# Recognizing a Glycine-Rich Surface: A Minibinder for a VapA/VapB Family Protein

A surface rich in glycine poses a particular chemical problem: it offers few side chains to grip and leaves polar backbone open to water. The target here, a VapA/VapB family virulence-associated protein from an unclassified Streptomyces, presents such strands and loops, interspersed with tryptophans, serines and charged residues. A partner must fit this uneven surface and compensate for the water it displaces.

Target sequence: MTEQKTHRTVSPEIVAHDFATSMHGAMDQRKIDATVEALLSSQTGYPATLTTWGAPLPWTKFEVAITGGKTFRGGIWRGNGNRIARPGDDTESAPGMVYTDDIDALYNNTVSCQYNATVAYVNINWFDGDSNLLGNFQAATPSTLVGVGGGSGSWS

The starting binder has 68 residues, with three helices and a long loop between the first two.

Starting sequence: DEELEKELEAFLKKGGENLFWNFDKDDPWYKKMKDLVQEYVKTGDKKVLREIVKKFGKEFKDFLDFIK

Every structure and binding effect described here is predicted by computation rather than measured. Each trial alters the working design, the best variant so far, and is compared with it.

## Trial 1: F66W

Predicted affinity increases with F66W, in the binder's third helix. Phe66 lies against target Trp59, Lys61, Glu63, Arg73 and Gly74. Tryptophan keeps these neighbours, reaches target Trp53 and hydrogen-bonds to the backbone of Gly74, although a backbone hydrogen bond to Arg73 disappears. The indole offers a broader face and an NH donor, both plausible advantages beside an exposed glycine. The change enters the working design.

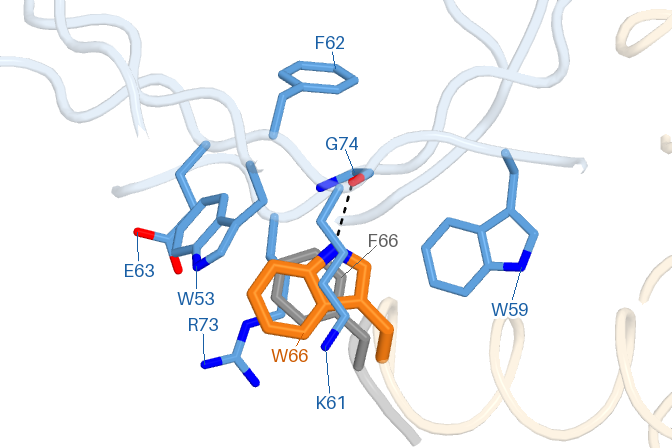
F66W, with the old side chain in gray, the new one in orange and target residues, including Trp53, Trp59 and Gly74, in blue. These views use one predicted model apiece and draw its polar contacts as dashes; some don't hold up in repeat predictions, and the text doesn't count them.

## Trial 2: F63Y

F63Y, a turn earlier in the same helix, leaves predicted affinity about the same. Either ring rests on target Trp59, Gly75 and Trp77. Tyrosine gives up packing against target Ser152 but hydrogen-bonds to the backbones of Gly75 and Ser152. These bonds may only repay the cost of removing the hydroxyl from water. The binder keeps Phe63.

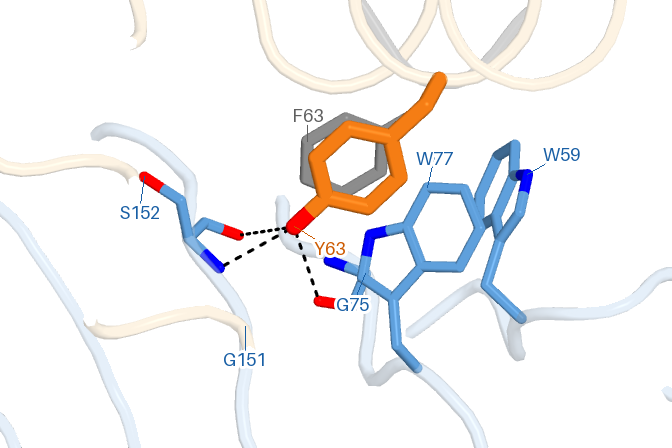
F63Y beside target Trp59, Gly75, Trp77 and Ser152.

## Trial 3: Y30S + M33I + W66D

The combination Y30S + M33I + W66D is predicted to diminish binding greatly. In the working design, Tyr30 of the second helix engages target Pro58, Arg78 and Gly79, while binder Met33 meets target Trp77. The variant cannot be placed reliably on the target, so its contacts are unknown. Trading aromatic rings for small polar groups probably removes much of the buried surface, but no single change can be blamed. None is kept.

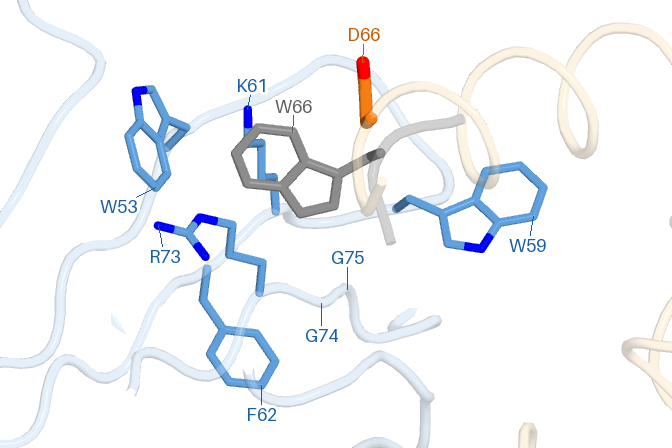
W66D among target residues including Trp53, Trp59, Lys61 and Arg73.

## Trial 4: F11A

With F11A, in the first helix, predicted affinity decreases. Binder Phe11 covers target Ser152, whereas alanine makes no lasting contact with the target. New contacts elsewhere, including binder Lys14 against target Val111, do not compensate. The ring may both cover the strand and support nearby binder side chains. Phe11 stays.

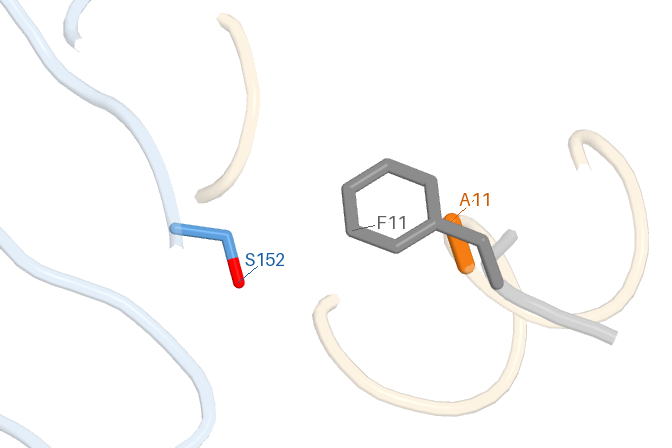
F11A next to target Ser152.

## Trial 5: W21V + F63G + W66I

The variant W21V + F63G + W66I is expected to be a far weaker binder. Trp21, in the binder's long loop, previously lies against target Met23, Ala26 and Phe127, and the rings at binder positions 63 and 66 share target Trp59. With all three rings gone, no dependable binding geometry emerges. Glycine may also loosen the third helix, though the effects cannot be separated. The set is discarded.

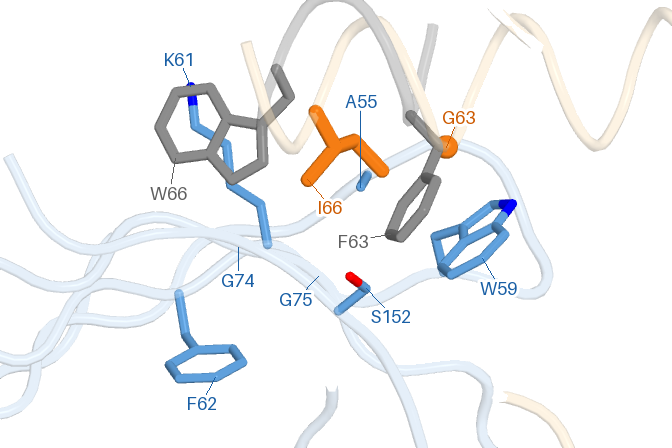
W66I and F63G near target Trp59, Lys61, Gly74, Gly75 and Ser152.

## Trial 6: F63V

For F63V, the predicted effect is negative. Valine still meets target Trp59 and Trp77 but loses the phenyl ring's contacts with Gly75 and Ser152. Binder Ile67 also slips off target Ser152. A short, branched side chain seems able to touch the tryptophans without covering the neighbouring strands. Phe63 remains in the working design.

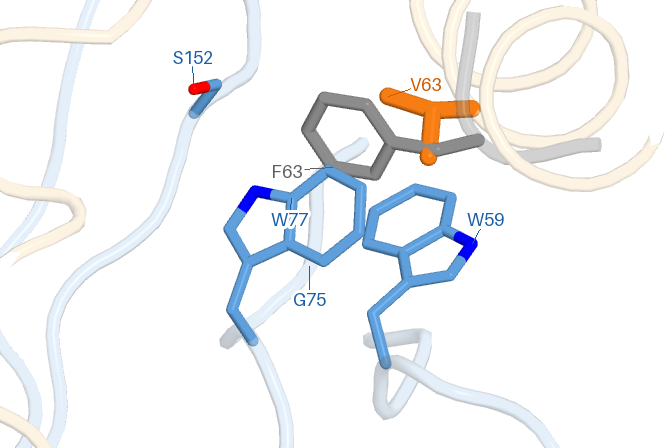
F63V with target Trp59, Gly75, Trp77 and Ser152.

## Trial 7: M33Y

M33Y, in the second helix, is far inferior by the score. Methionine rests against target Trp77, while tyrosine finds no stable partner on the target. Nearby, binder Tyr30 loses its packing and hydrogen bond with target Pro58. A rigid ring may fit poorly where a flexible chain is accommodated, although the contacts only partly explain so large an effect. Met33 is retained.

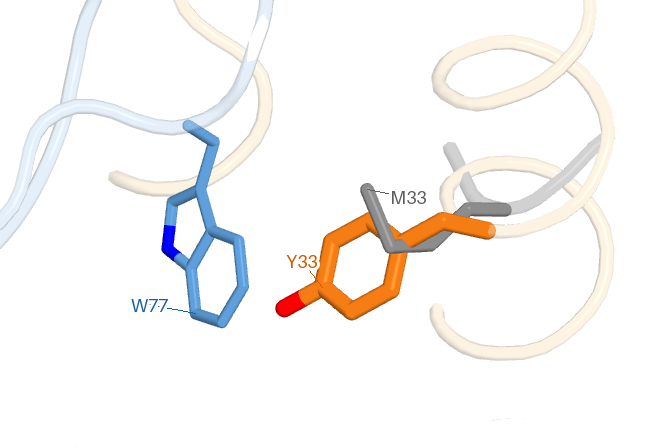
M33Y beside target Trp77.

## Trial 8: F63I

F63I is predicted to diminish binding. Isoleucine preserves contact with target Trp59 and Gly75 but not with Trp77 or Ser152, and binder Trp66 parts from target Trp59. Taken with the valine and tyrosine variants, this suggests that position 63 needs the span of an aromatic ring, and that hydrophobicity alone is insufficient. The change is dropped.

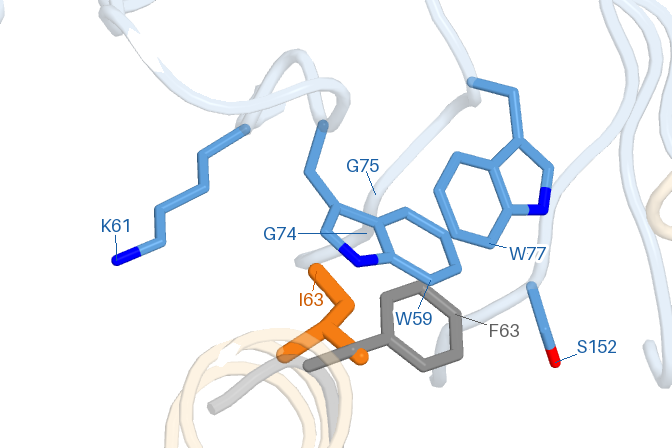
F63I amid target residues including Trp59, Gly75, Trp77 and Ser152.

## Trial 9: Y30F

The predicted effect of Y30F is roughly neutral. Removing the hydroxyl eliminates hydrogen bonds to the backbones of target Pro58 and Arg78. The ring stays against target Arg78 and Gly79 and exchanges Pro58 for Trp77. The hydroxyl therefore appears dispensable, perhaps because the new packing offsets its loss. With no advantage to the change, the binder keeps Tyr30.

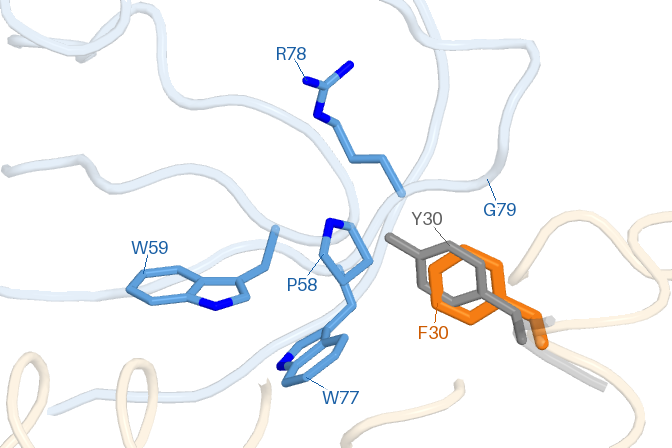
Y30F alongside target Pro58, Trp77, Arg78 and Gly79.

## Trial 10: G15I + W66Q + K68N

Under G15I + W66Q + K68N, predicted affinity decreases sharply. Binder Gln66 touches target Trp59 and hydrogen-bonds to Lys61, but abandons the indole's contacts with Trp53, Glu63, Arg73 and Gly74. Binder Ile15 only grazes target Val111 and Ser152, and the binder's terminal residue loses a faint contact with target Ser154. Loss of the indole is a plausible main cause, but this trial does not isolate it. The working design is unchanged.

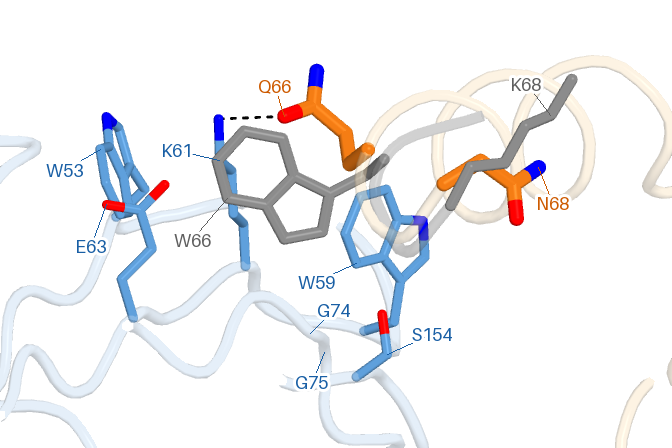
W66Q and K68N with target residues including Trp53, Trp59, Lys61 and Ser154.

## Trial 11: G15V

G15V, in the first helix, is predicted to boost binding. Glycine just brushes target Val111. Valine extends this light contact to Ser112 and Ser152, and binder Lys14 settles against target Val111. The added nonpolar surface may fill a gap at the edge of the interface, and replacing glycine may restrict backbone motion. Val15 is carried forward.

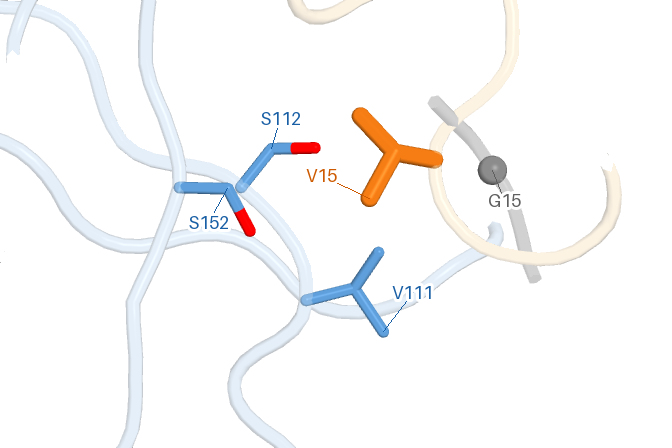
G15V facing target Val111, Ser112 and Ser152.

## Trial 12: F60W

With F60W, in the third helix, the design is expected to be a stronger binder. Both rings lie against target Trp77, so the larger indole may simply cover the same partner better. Farther away, binder Asn18 gains hydrogen bonds with target Ser112 and Gly129, while binder Leu19 leaves target Trp77. Some of the benefit could thus come from a resettling of the long loop. Trp60 joins the working design.

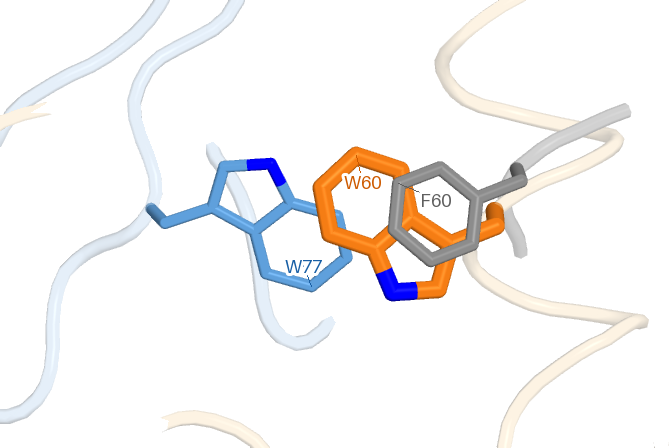
F60W next to target Trp77.

## Trial 13: E17K + K25N + D62E

Together, E17K + K25N + D62E have a positive predicted effect. Neither of the binder's loop positions, 17 and 25, previously holds a persistent target contact. Now Lys17 skims target Gly129 and Asp130, and Asn25 hydrogen-bonds to the backbone of target Arg78. In the third helix, Glu62 lightly touches target Leu57 as well as Trp59. The new hydrogen bond and the charge reversal near an aspartate could each help, but the credit belongs to the set. All three changes are adopted.

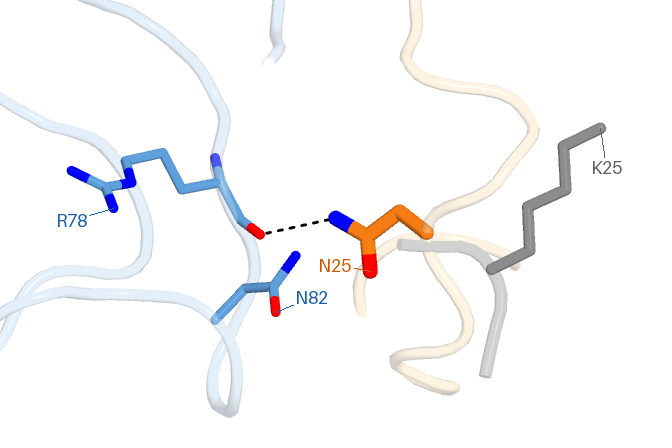
K25N near target Arg78 and Asn82.

## Trial 14: N18S

N18S, in the long loop, lowers predicted affinity. Serine maintains asparagine's hydrogen bonds with target Ser112, Gly129 and Ser131 and adds one to the backbone of Asp128, but it no longer leans on Val111. Farther along, binder Asn22 and Asp27 lose hydrogen bonds to target Val148 and Gly81, respectively. The shorter side chain may satisfy its own partners at the expense of the rest of the loop. Asn18 stays.

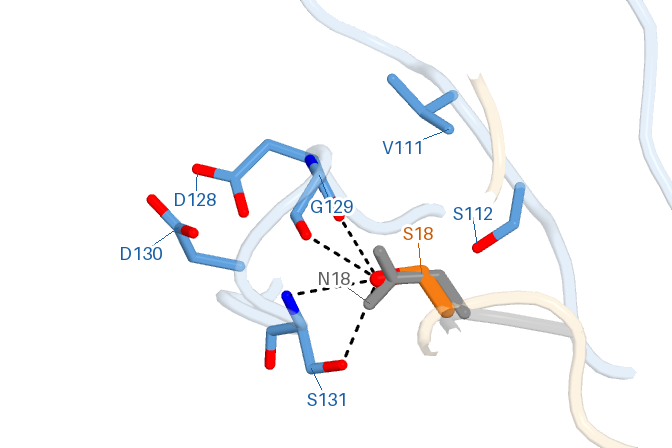
N18S among target Val111, Ser112, Asp128, Gly129 and Ser131.

## Trial 15: N25P + W29R + Y30L

N25P + W29R + Y30L is inferior by the score. Proline cannot reproduce the hydrogen bond from binder Asn25 to target Arg78. In the second helix, Trp29 spans target Pro58, Trp77, Gly79 and Asn80, whereas arginine holds none of them. Binder Leu30 meets target Pro58 in place of tyrosine's current partners, Trp77, Arg78 and Gly79. The changes jointly appear to uncover this target loop, and none is carried forward.

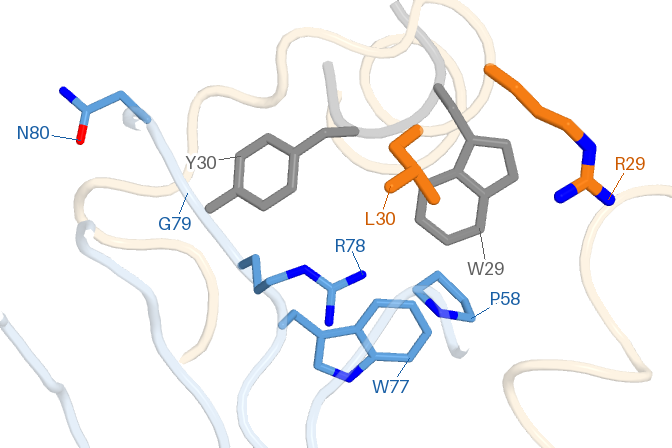
Y30L and W29R beside target Pro58, Trp77, Arg78, Gly79 and Asn80.

## Trial 16: N22M + D27H + W66L

For N22M + D27H + W66L, the predicted effect is strongly negative. Binder Met22 lies on target Gly150 and Gly151, giving up asparagine's hydrogen bond to Val148. Binder His27 loses aspartate's hold on target Gly79, Asn80 and Gly81, and Leu66 retains only target Trp59 and Lys61 from the indole's partners. The whole binder also shifts on the target, which further obscures each change's share. The set is rejected.

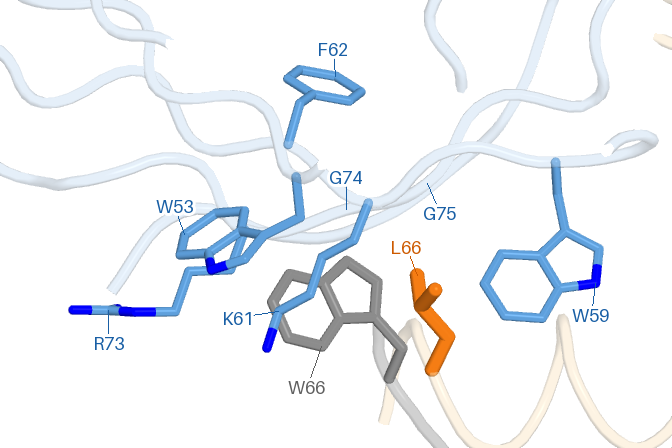
W66L with target residues including Trp53, Trp59, Lys61 and Gly74.

## The resulting design: G15V + E17K + K25N + F60W + D62E + F66W

The best design overall is the one from trial 13, which is expected to be a far stronger binder than the start. Its interface is modelled with confidence.

Final sequence: DEELEKELEAFLKKVGKNLFWNFDNDDPWYKKMKDLVQEYVKTGDKKVLREIVKKFGKEWKEFLDWIK

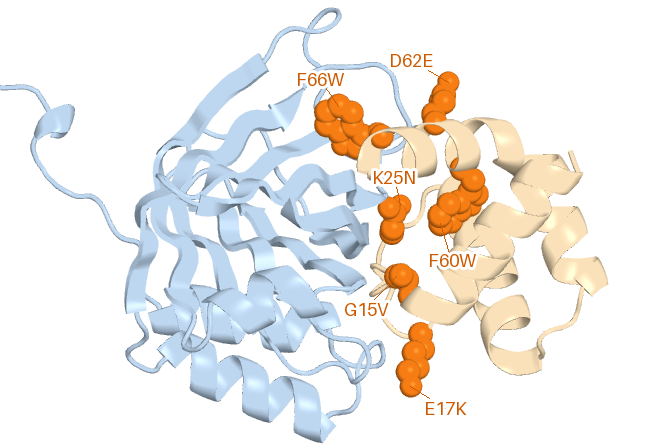
The whole final complex, with the target in pale blue, the binder in pale orange and the side chains that differ from the start as orange spheres.

## What this target asks of a binder

The predictions favor broad aromatic side chains laid over the target's tryptophans and glycine-rich strands. On the binder's third helix, tryptophan is preferred to phenylalanine at position 66, where it reaches target Trp53 and the Gly74 backbone, and at position 60, against target Trp77. Binder position 63 accepts phenylalanine or tyrosine. On the second helix, the favored arrangement has either of those rings at 30 and methionine at 33. Binder Trp29 also makes extensive contact, although its contribution is not isolated. On the first helix, phenylalanine at 11 and valine at 15 cover target Ser152 and Val111.

In the binder's long loop, the predictions favor polar groups that pair with exposed target backbone. The evidence is clearest for Asn18, while support for Asn22, Asn25 and Asp27 comes only from combined changes.

The same predictions argue against branched aliphatic residues at binder position 63, tyrosine at 33 and shortened side chains at 11 or 18. Every combination that removes Trp66 also fares far worse. An added hydrogen bond does not ensure higher predicted affinity, particularly when it comes at the cost of existing packing.